The target is the phosphonate C-P lyase system protein PhnG from Desulfofundulus thermobenzoicus.

Target sequence: MVVIRRIGITLDYQKISYIVAEGELEVLVTLAEELLQAAEIKVIQEPAASLVMMRALESVQGYPFNLGEVLITECVVEVNGVPGKGFALGDEPERALCLALFDAATRGNHPLTARIMAVLREEEDKIRRRERAEFSLVSRTRVEFEVMNP

Starting minibinder: GSGSEILLEVIKQTRSGKEVTVVLSRPAEPGSGDKEEIKELIEEAAAEAAENADDDEKEIIAIAEQAAKYLLR

Predicted starting complex, target first:
């Protein structure tokens, strides 16, 4: 029985994986390299391709959607004996490895955990600013088009 | 509604060749069909599924969420 939600600042696996998927690769790799220098790392399963088969169902309207097949890269590591799992959409071995390393380090409370979390939070802020900027541009363009046509 | 509606069935084949099926679902509600609304529902379903998930399940849920959103792009 553990209640660890609502403490506010911790990043769960879903959030870390999102940040690793969308974050700047150079930042993530530099952070991973810091961890490599400060821990005993074992690669349990090297980054390798896997296939995910998706079946989307819009159950409210009852129309099964054709699902695609999505290539992912997966790996498994240990950081000081703590296992971590990583994945990335596509052929992205560096992102998969970064995620596995960050997962293992944070779950194992590695001394770099606070730094990892801080860097990932900074990356999350950059991602969200980028997404807001793109949304504002699209919305402005749509308004101009509607004025010219209707 | 009292039931759940299945938003997504994900079949993932592991490196050993095993299949893992992940089901993301939500409470039954009137649907919209809008891609952006479906993406939000997938995010909500994945977050709910992750609340009680173990470490292996959390990875599979994250894969399912990201892959589904990619296919709906």
């Amino acid at each position: 029985m553990v209640v660890i939600r609502r403490i506010g600042i911790t990043l769960d696996y879903q959030k870390i994986s999102y940040i690793v998927a969308e974050g700047e690769l150079e930042v993530l790799v530099t952070l991973a390299e810091e961890l490599l220098q400060a821990a005993e790392i074992k690669v349990i399963q090297e980054p390798a391709a896997s296939l995910v088969m998706m079946r989307a169902l819009e159950s409210v309207q009852g129309y099964p959607f054709n699902l695609g097949e999505v290539l992912i890269t997966e790996c498994v590591v240990e950081v000081n004996g703590v296992p971590g799992k990583g994945f990335a959409l596509g052929d992205e071995p560096e992102r998969a490895l970064c995620l596995a390393l960050f997962d293992a380090a944070t779950r194992g409370n590695h001394p770099l955990t606070a730094r990892i979390m801080a860097v990932l939070r900074e990356e999350e802020d950059k991602i969200r600013r980028r997404e807001r900027a793109e949304f504002s541009l699209v919305s402005r363009t749509r308004v101009e088009f509607e004025v010219m046509n209707p | 509604g009292s039931g759940s509606e299945i938003l997504l069935e994900v079949i993932k084949q592991t490196r050993s060749g095993k299949e893992v099926t992940v089901v993301l679902s939500r409470p039954a509600e009137p649907g919209s069909g809008d891609k952006e609304e479906i993406k939000e529902l997938i995010e909500e379903a994945a977050a709910e599924a992750a609340e009680n998930a173990d470490d292996d399940e959390k990875e599979i849920i994250a894969i399912a969420e990201q892959a589904a959103k990619y296919l709906l792009r």

All structures and outcomes here are computed predictions, untested by experiment.

Imagine a variant that differs from the starting binder only by Ile6Leu and Glu9Val. How would its affinity compare?

Result: Predicted affinity is comparable, so neither swap is kept. On the binder's first strand, Val9 loses the salt bridge to target Arg55 but retains the packing and backbone hydrogen bond in a shifted pose, suggesting the charge is dispensable. Leu6 makes no lasting contact.

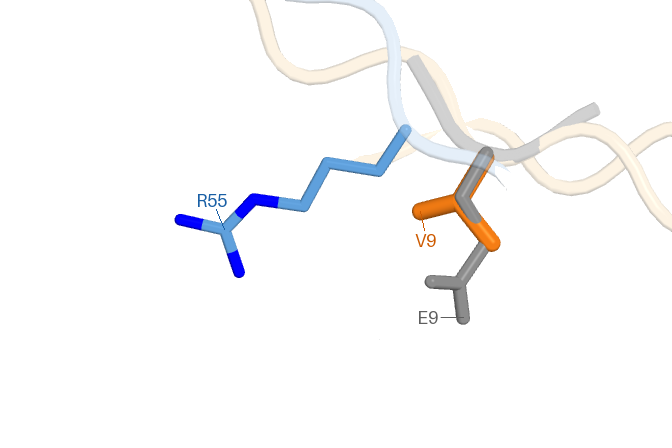
Glu9Val beside target Arg55, with the old binder overlaid on the new pose (old side chain gray, new orange, target blue). Each close-up shows one of several predicted models, with close polar atoms joined by dashes; the text counts only contacts that most of the models share.

Is the Leu7Val and Arg15Lys variant expected to keep, gain or lose binding?

Result: It is expected to keep it, and the starting design stays. Val7 preserves the backbone bond to target Leu57. The binder's loop loses its hold on target Gln45 with Lys15, while binder Glu5 gains a hydrogen bond to target Ser59.

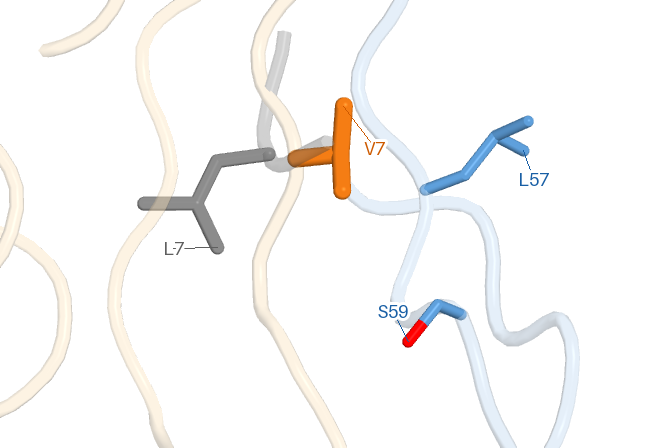
Leu7Val with target Leu57 and Ser59.

Do Ala64Leu and Glu65Lys damage the interface?

Result: No, binding is predicted to hold, though neither swap is adopted. These positions on the binder's second helix only graze target Met54 and Gln14, before and after, which may explain the tolerance.

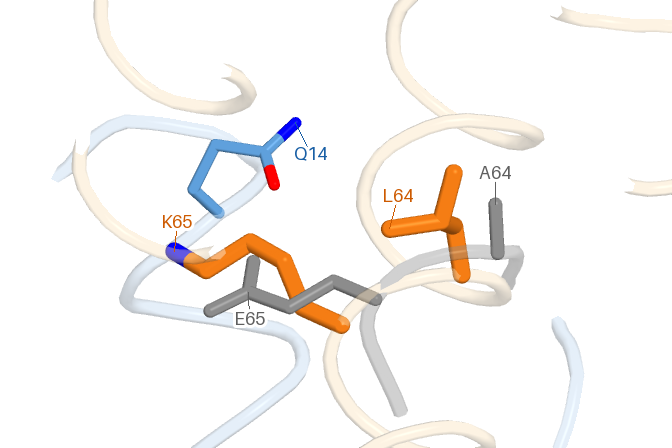
Ala64Leu and Glu65Lys with target Gln14.

Do Glu51Tyr and Ala62Glu reduce affinity?

Result: Yes, modelled affinity falls. Binder Ala62 nestles against target Tyr13, Gln14 and Phe87. Glutamate gains a hydrogen bond to target Ser17 but loses Tyr13, and binder Asp55 loses its salt bridge to target Arg107. A longer, charged side chain probably suits this aromatic patch poorly. Position 51 has no stable contact either way.

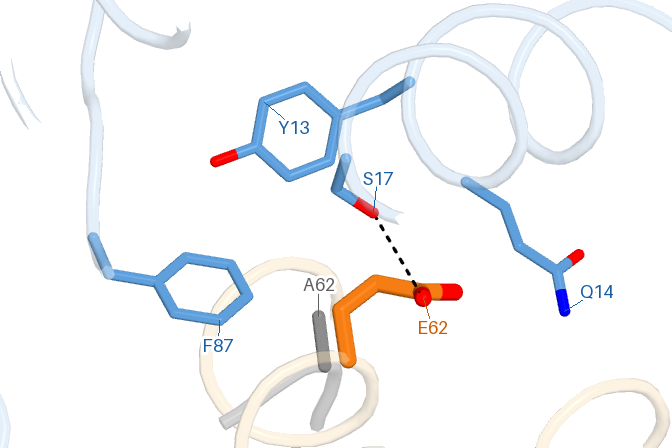
Ala62Glu among target Tyr13, Gln14, Ser17 and Phe87.

Is binding better after Leu7Ile, Arg26Met and Ala62Arg?

Result: No, it is predicted to be far worse, and the binder cannot be placed reliably. Arginine may be too bulky for alanine's place against target Tyr13 and Phe87, though the two strand swaps could contribute.

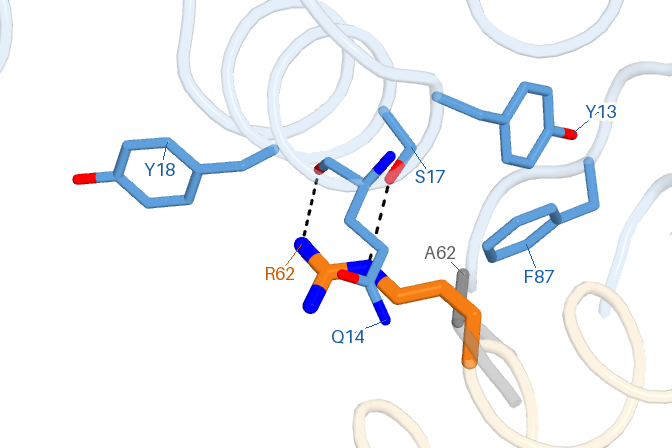
Ala62Arg with target Tyr13, Gln14, Ser17, Tyr18 and Phe87.

Would the Ile11Glu and Gly33Asp variant improve on the best design so far?

Result: Yes, it is a predicted improvement, and both swaps carry forward. Glu11 keeps the backbone bond to target Met53, while binder Glu5 and Gln13 gain backbone bonds to target Ser59 and Leu51. Loop position 33 loses a faint contact with target Gln61. Longer strand pairing may explain the gain, but neither swap can be credited alone.

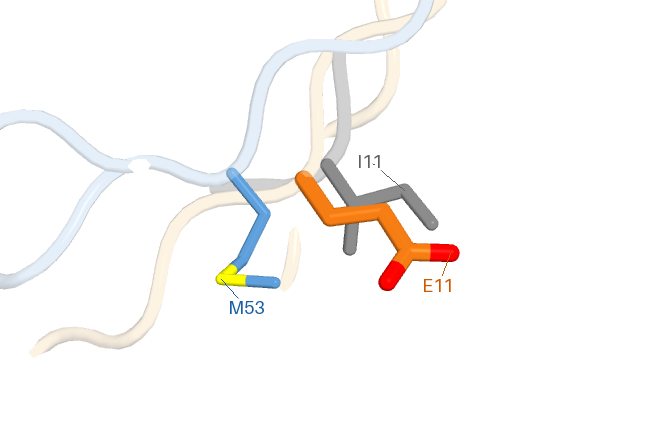
Ile11Glu beside target Met53.

Suppose the best design so far receives Glu5Val and Val10Ala. How would its affinity compare?

Result: Computed affinity is higher, and both swaps are kept. Val5 still hydrogen-bonds to target Ser59 through its backbone, while the smaller Ala10 only brushes target Met54, where valine was packed. The contacts, mostly losses, do not explain the gain.

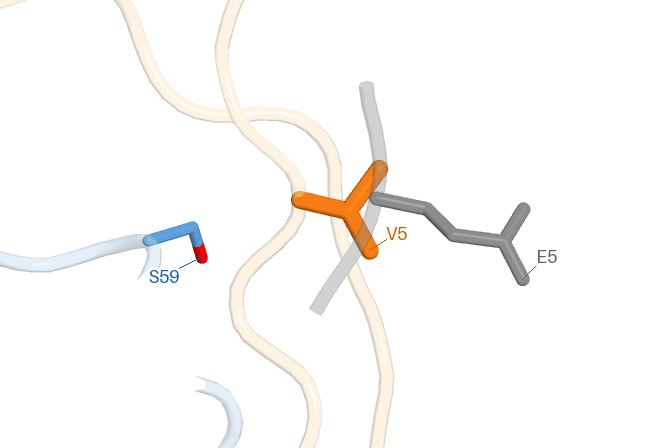
Glu5Val beside target Ser59.

Should the Glu9Tyr and Asp34His variant keep, gain or lose binding?

Result: A large loss is expected, with no trustworthy bound arrangement. Tyrosine cannot replace Glu9's salt bridge to target Arg55, but valine was tolerated without it. Ring bulk may be responsible, or the swap at loop position 34, previously out of contact.

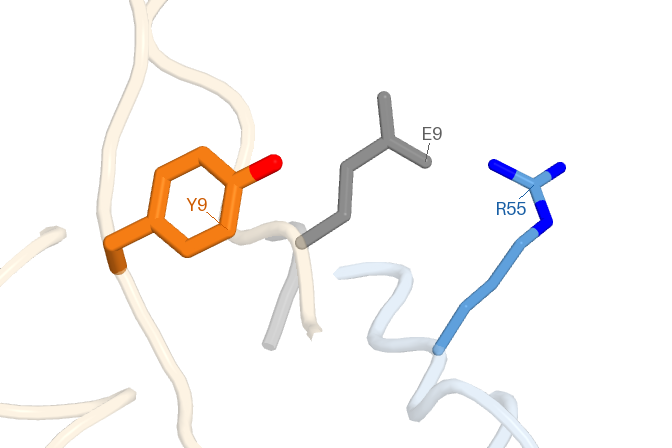
Glu9Tyr near target Arg55, with the variant overlaid on the earlier pose.

Is the interface harmed by Leu7Gly, Lys58Glu and Ala62Gly?

Result: Yes, predicted binding suffers. Gly7 keeps its backbone bond to target Leu57 but loses the packing, and Gly62 gives up close contact with target Tyr13 and Phe87. Lost packing and glycine's flexibility plausibly outweigh Glu58's new salt bridge to target Arg107.

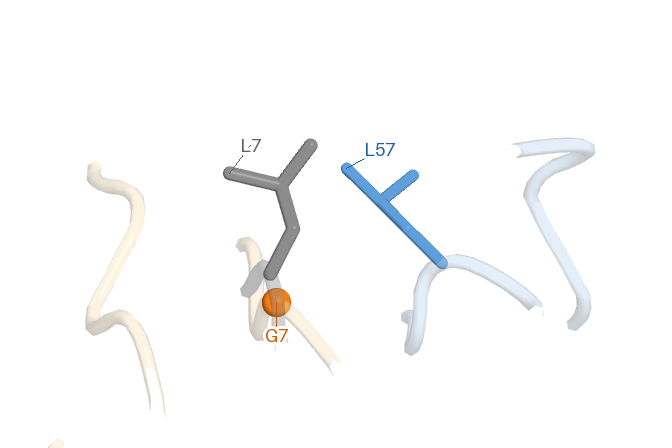
Leu7Gly beside target Leu57.

Do Asp34Phe and Glu59Asp lower affinity?

Result: Yes, predicted affinity drops. Phe34 newly reaches target Ala56, Glu58 and Phe65, while Asp59 keeps the salt bridge to target Lys85 and remains near the like-charged Glu74. The pose shifts, but the added contacts leave the decline unexplained.

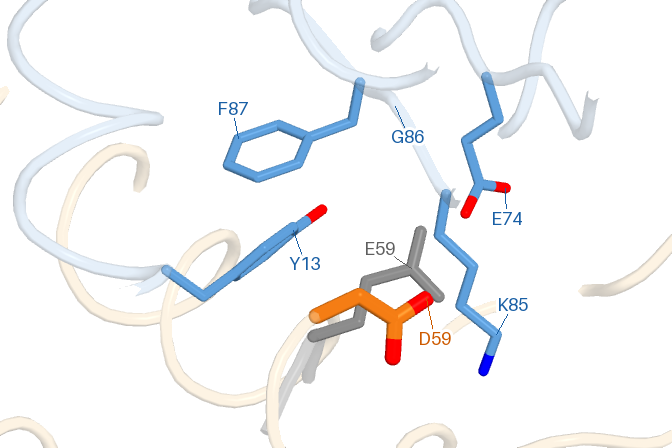
Glu59Asp with target Tyr13, Glu74, Lys85, Gly86 and Phe87.

Is binding better with Glu9Asp and Glu11Val, or not?

Result: It is modelled as worse. The backbone bonds to target Arg55 and Met53 survive, as does the salt bridge to Arg55, so the contacts offer no clear cause.

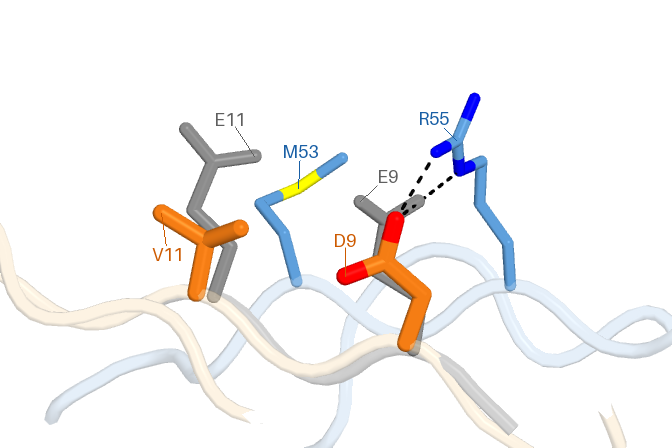
Glu9Asp and Glu11Val with target Met53 and Arg55.

Would adopting Asp33Glu and Ala64Leu improve the binder?

Result: No, a setback is predicted. Leu64 rests more fully against target Met54, while Glu33 loses a glancing contact with target Tyr63. Leu64 was tolerated earlier, so the loop swap or the changed background may matter.

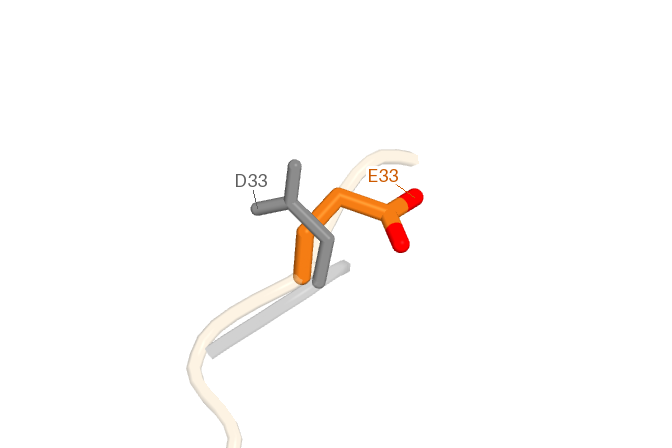
Asp33Glu, with the old binder overlaid on the new pose and no target residue near enough to draw.

Picture the best design so far with Ile6Leu, Gln66Asn and Leu71Gln. How would its affinity compare?

Result: Predicted affinity is higher, and all three swaps carry forward. Binder Asn66 still hydrogen-bonds to target Ser17 and lies against Phe87 and Leu89, now adding Tyr18. Where Leu71 had little contact, Gln71 meets target Phe65 and Leu67 and bonds to the backbone of target Asn66. Leu6 skims target Phe65, and binder Arg15 gains a salt bridge to target Glu74. The amides may suit these sites by combining packing with hydrogen bonding, though no swap is isolated.

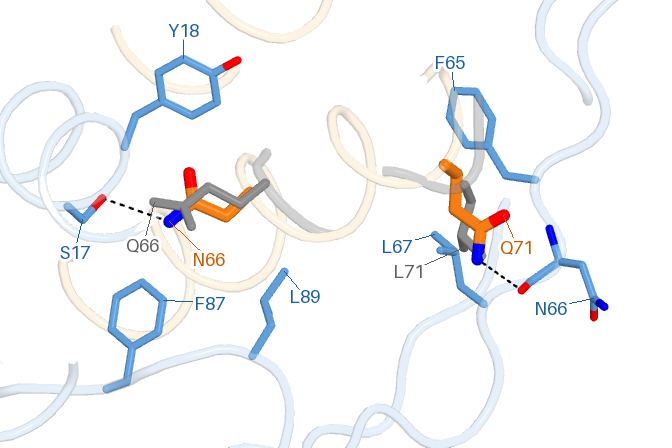
Gln66Asn and Leu71Gln with target Ser17, Tyr18, Phe65, Asn66, Leu67, Phe87 and Leu89.

Is a variant with Leu6Ile, Lys58Gln and Glu59Phe likely to keep, gain or lose binding?

Result: It is expected to keep it, leaving the best design so far unchanged. Ile6 stays peripheral, and Gln58 retains the backbone bond to target Gln14. Phe59 removes a like charge near target Glu74 and spreads against Tyr13 and Phe87, but binder Arg15 loses its salt bridge to Glu74, perhaps cancelling any benefit.

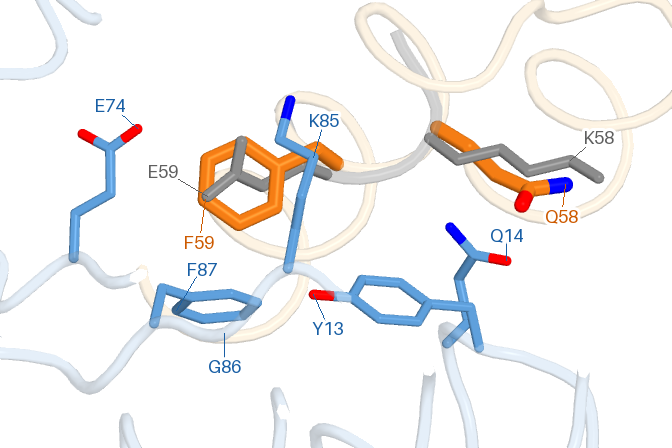
Glu59Phe and Lys58Gln with target Tyr13, Gln14, Glu74, Lys85, Gly86 and Phe87.

Do Glu9Pro, Arg15Ala and Glu59Gln damage the interface?

Result: Yes, modelled binding suffers greatly, and the pose shifts. Pro9 loses both bonds to target Arg55; lacking a backbone NH, it probably disrupts strand pairing. Ala15 lets go of target Gln45, Glu74 and Val76. Gln59's new hydrogen bond to target Gly86 apparently cannot compensate.

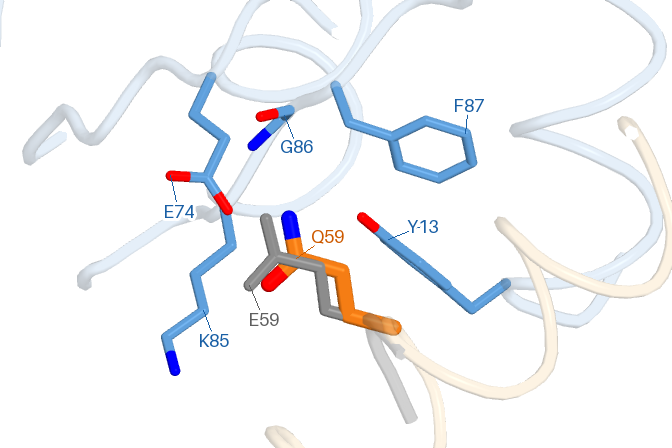
Glu59Gln with target Tyr13, Glu74, Lys85, Gly86 and Phe87.

Do Ala46Asn, Ala62Asn and Ala64Glu reduce affinity?

Result: Yes, predicted affinity falls sharply, and no dependable pose emerges. Before the swaps, Ala62 fits against target Tyr13, Gln14 and Phe87, and Ala64 against target Met54. Larger polar groups may crowd these spots, while Asn46, away from the interface, could weaken the binder's first helix.

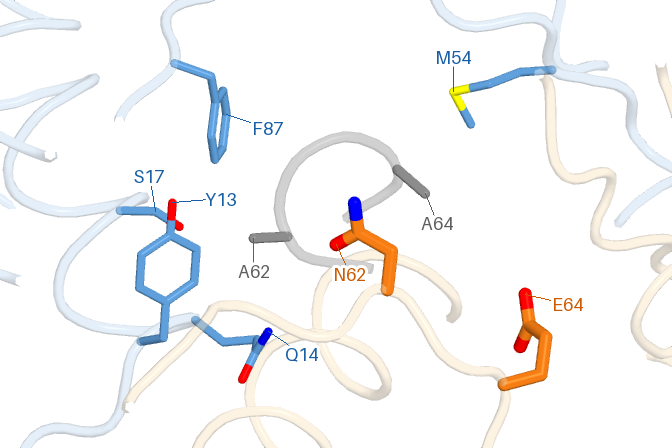
Ala62Asn and Ala64Glu overlaid on the earlier pose, with target Tyr13, Gln14, Ser17, Met54 and Phe87.

The best design overall combines Glu5Val, Ile6Leu, Val10Ala, Ile11Glu, Gly33Asp, Gln66Asn and Leu71Gln, and is predicted to bind far better than the start.

Final sequence: GSGSVLLLEAEKQTRSGKEVTVVLSRPAEPGSDDKEEIKELIEEAAAEAAENADDDEKEIIAIAENAAKYQLR

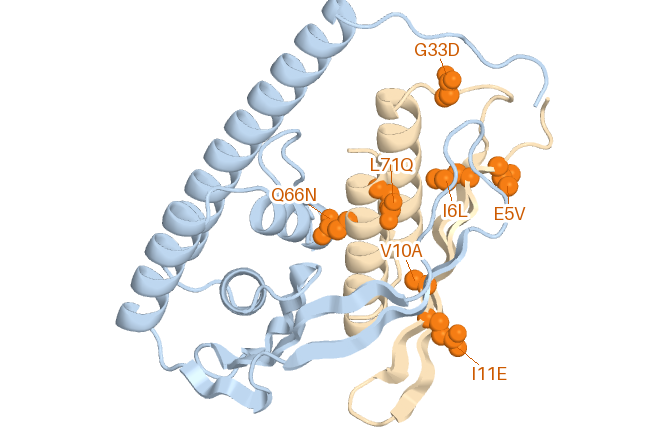
The final complex, with the target pale blue, the binder pale orange and changed side chains as orange spheres.

The predictions favor a binder strand whose positions 7, 9 and 11 pair through the backbone with target Leu57, Arg55 and Met53. Leucine at 7 adds packing, and the best design carries glutamate at 9 and 11. On the second helix, they favor alanine at 62 against target Tyr13 and Phe87, nonpolar Ile63 and Ala67 over target Val52, Ile72, Met54 and Val70, and amides at 66 and 71. Around this core, binder Lys12 and Arg15 pair with target Glu74, and binder Asp55 and Asp56 with target Arg107 and Lys85.

They disfavor larger polar or charged residues at binder position 62, glycine at 7 or 62, proline, tyrosine or aspartate at 9, and glutamate at 64, although each was tried only alongside other swaps. Extra contacts alone do not reliably improve predicted binding.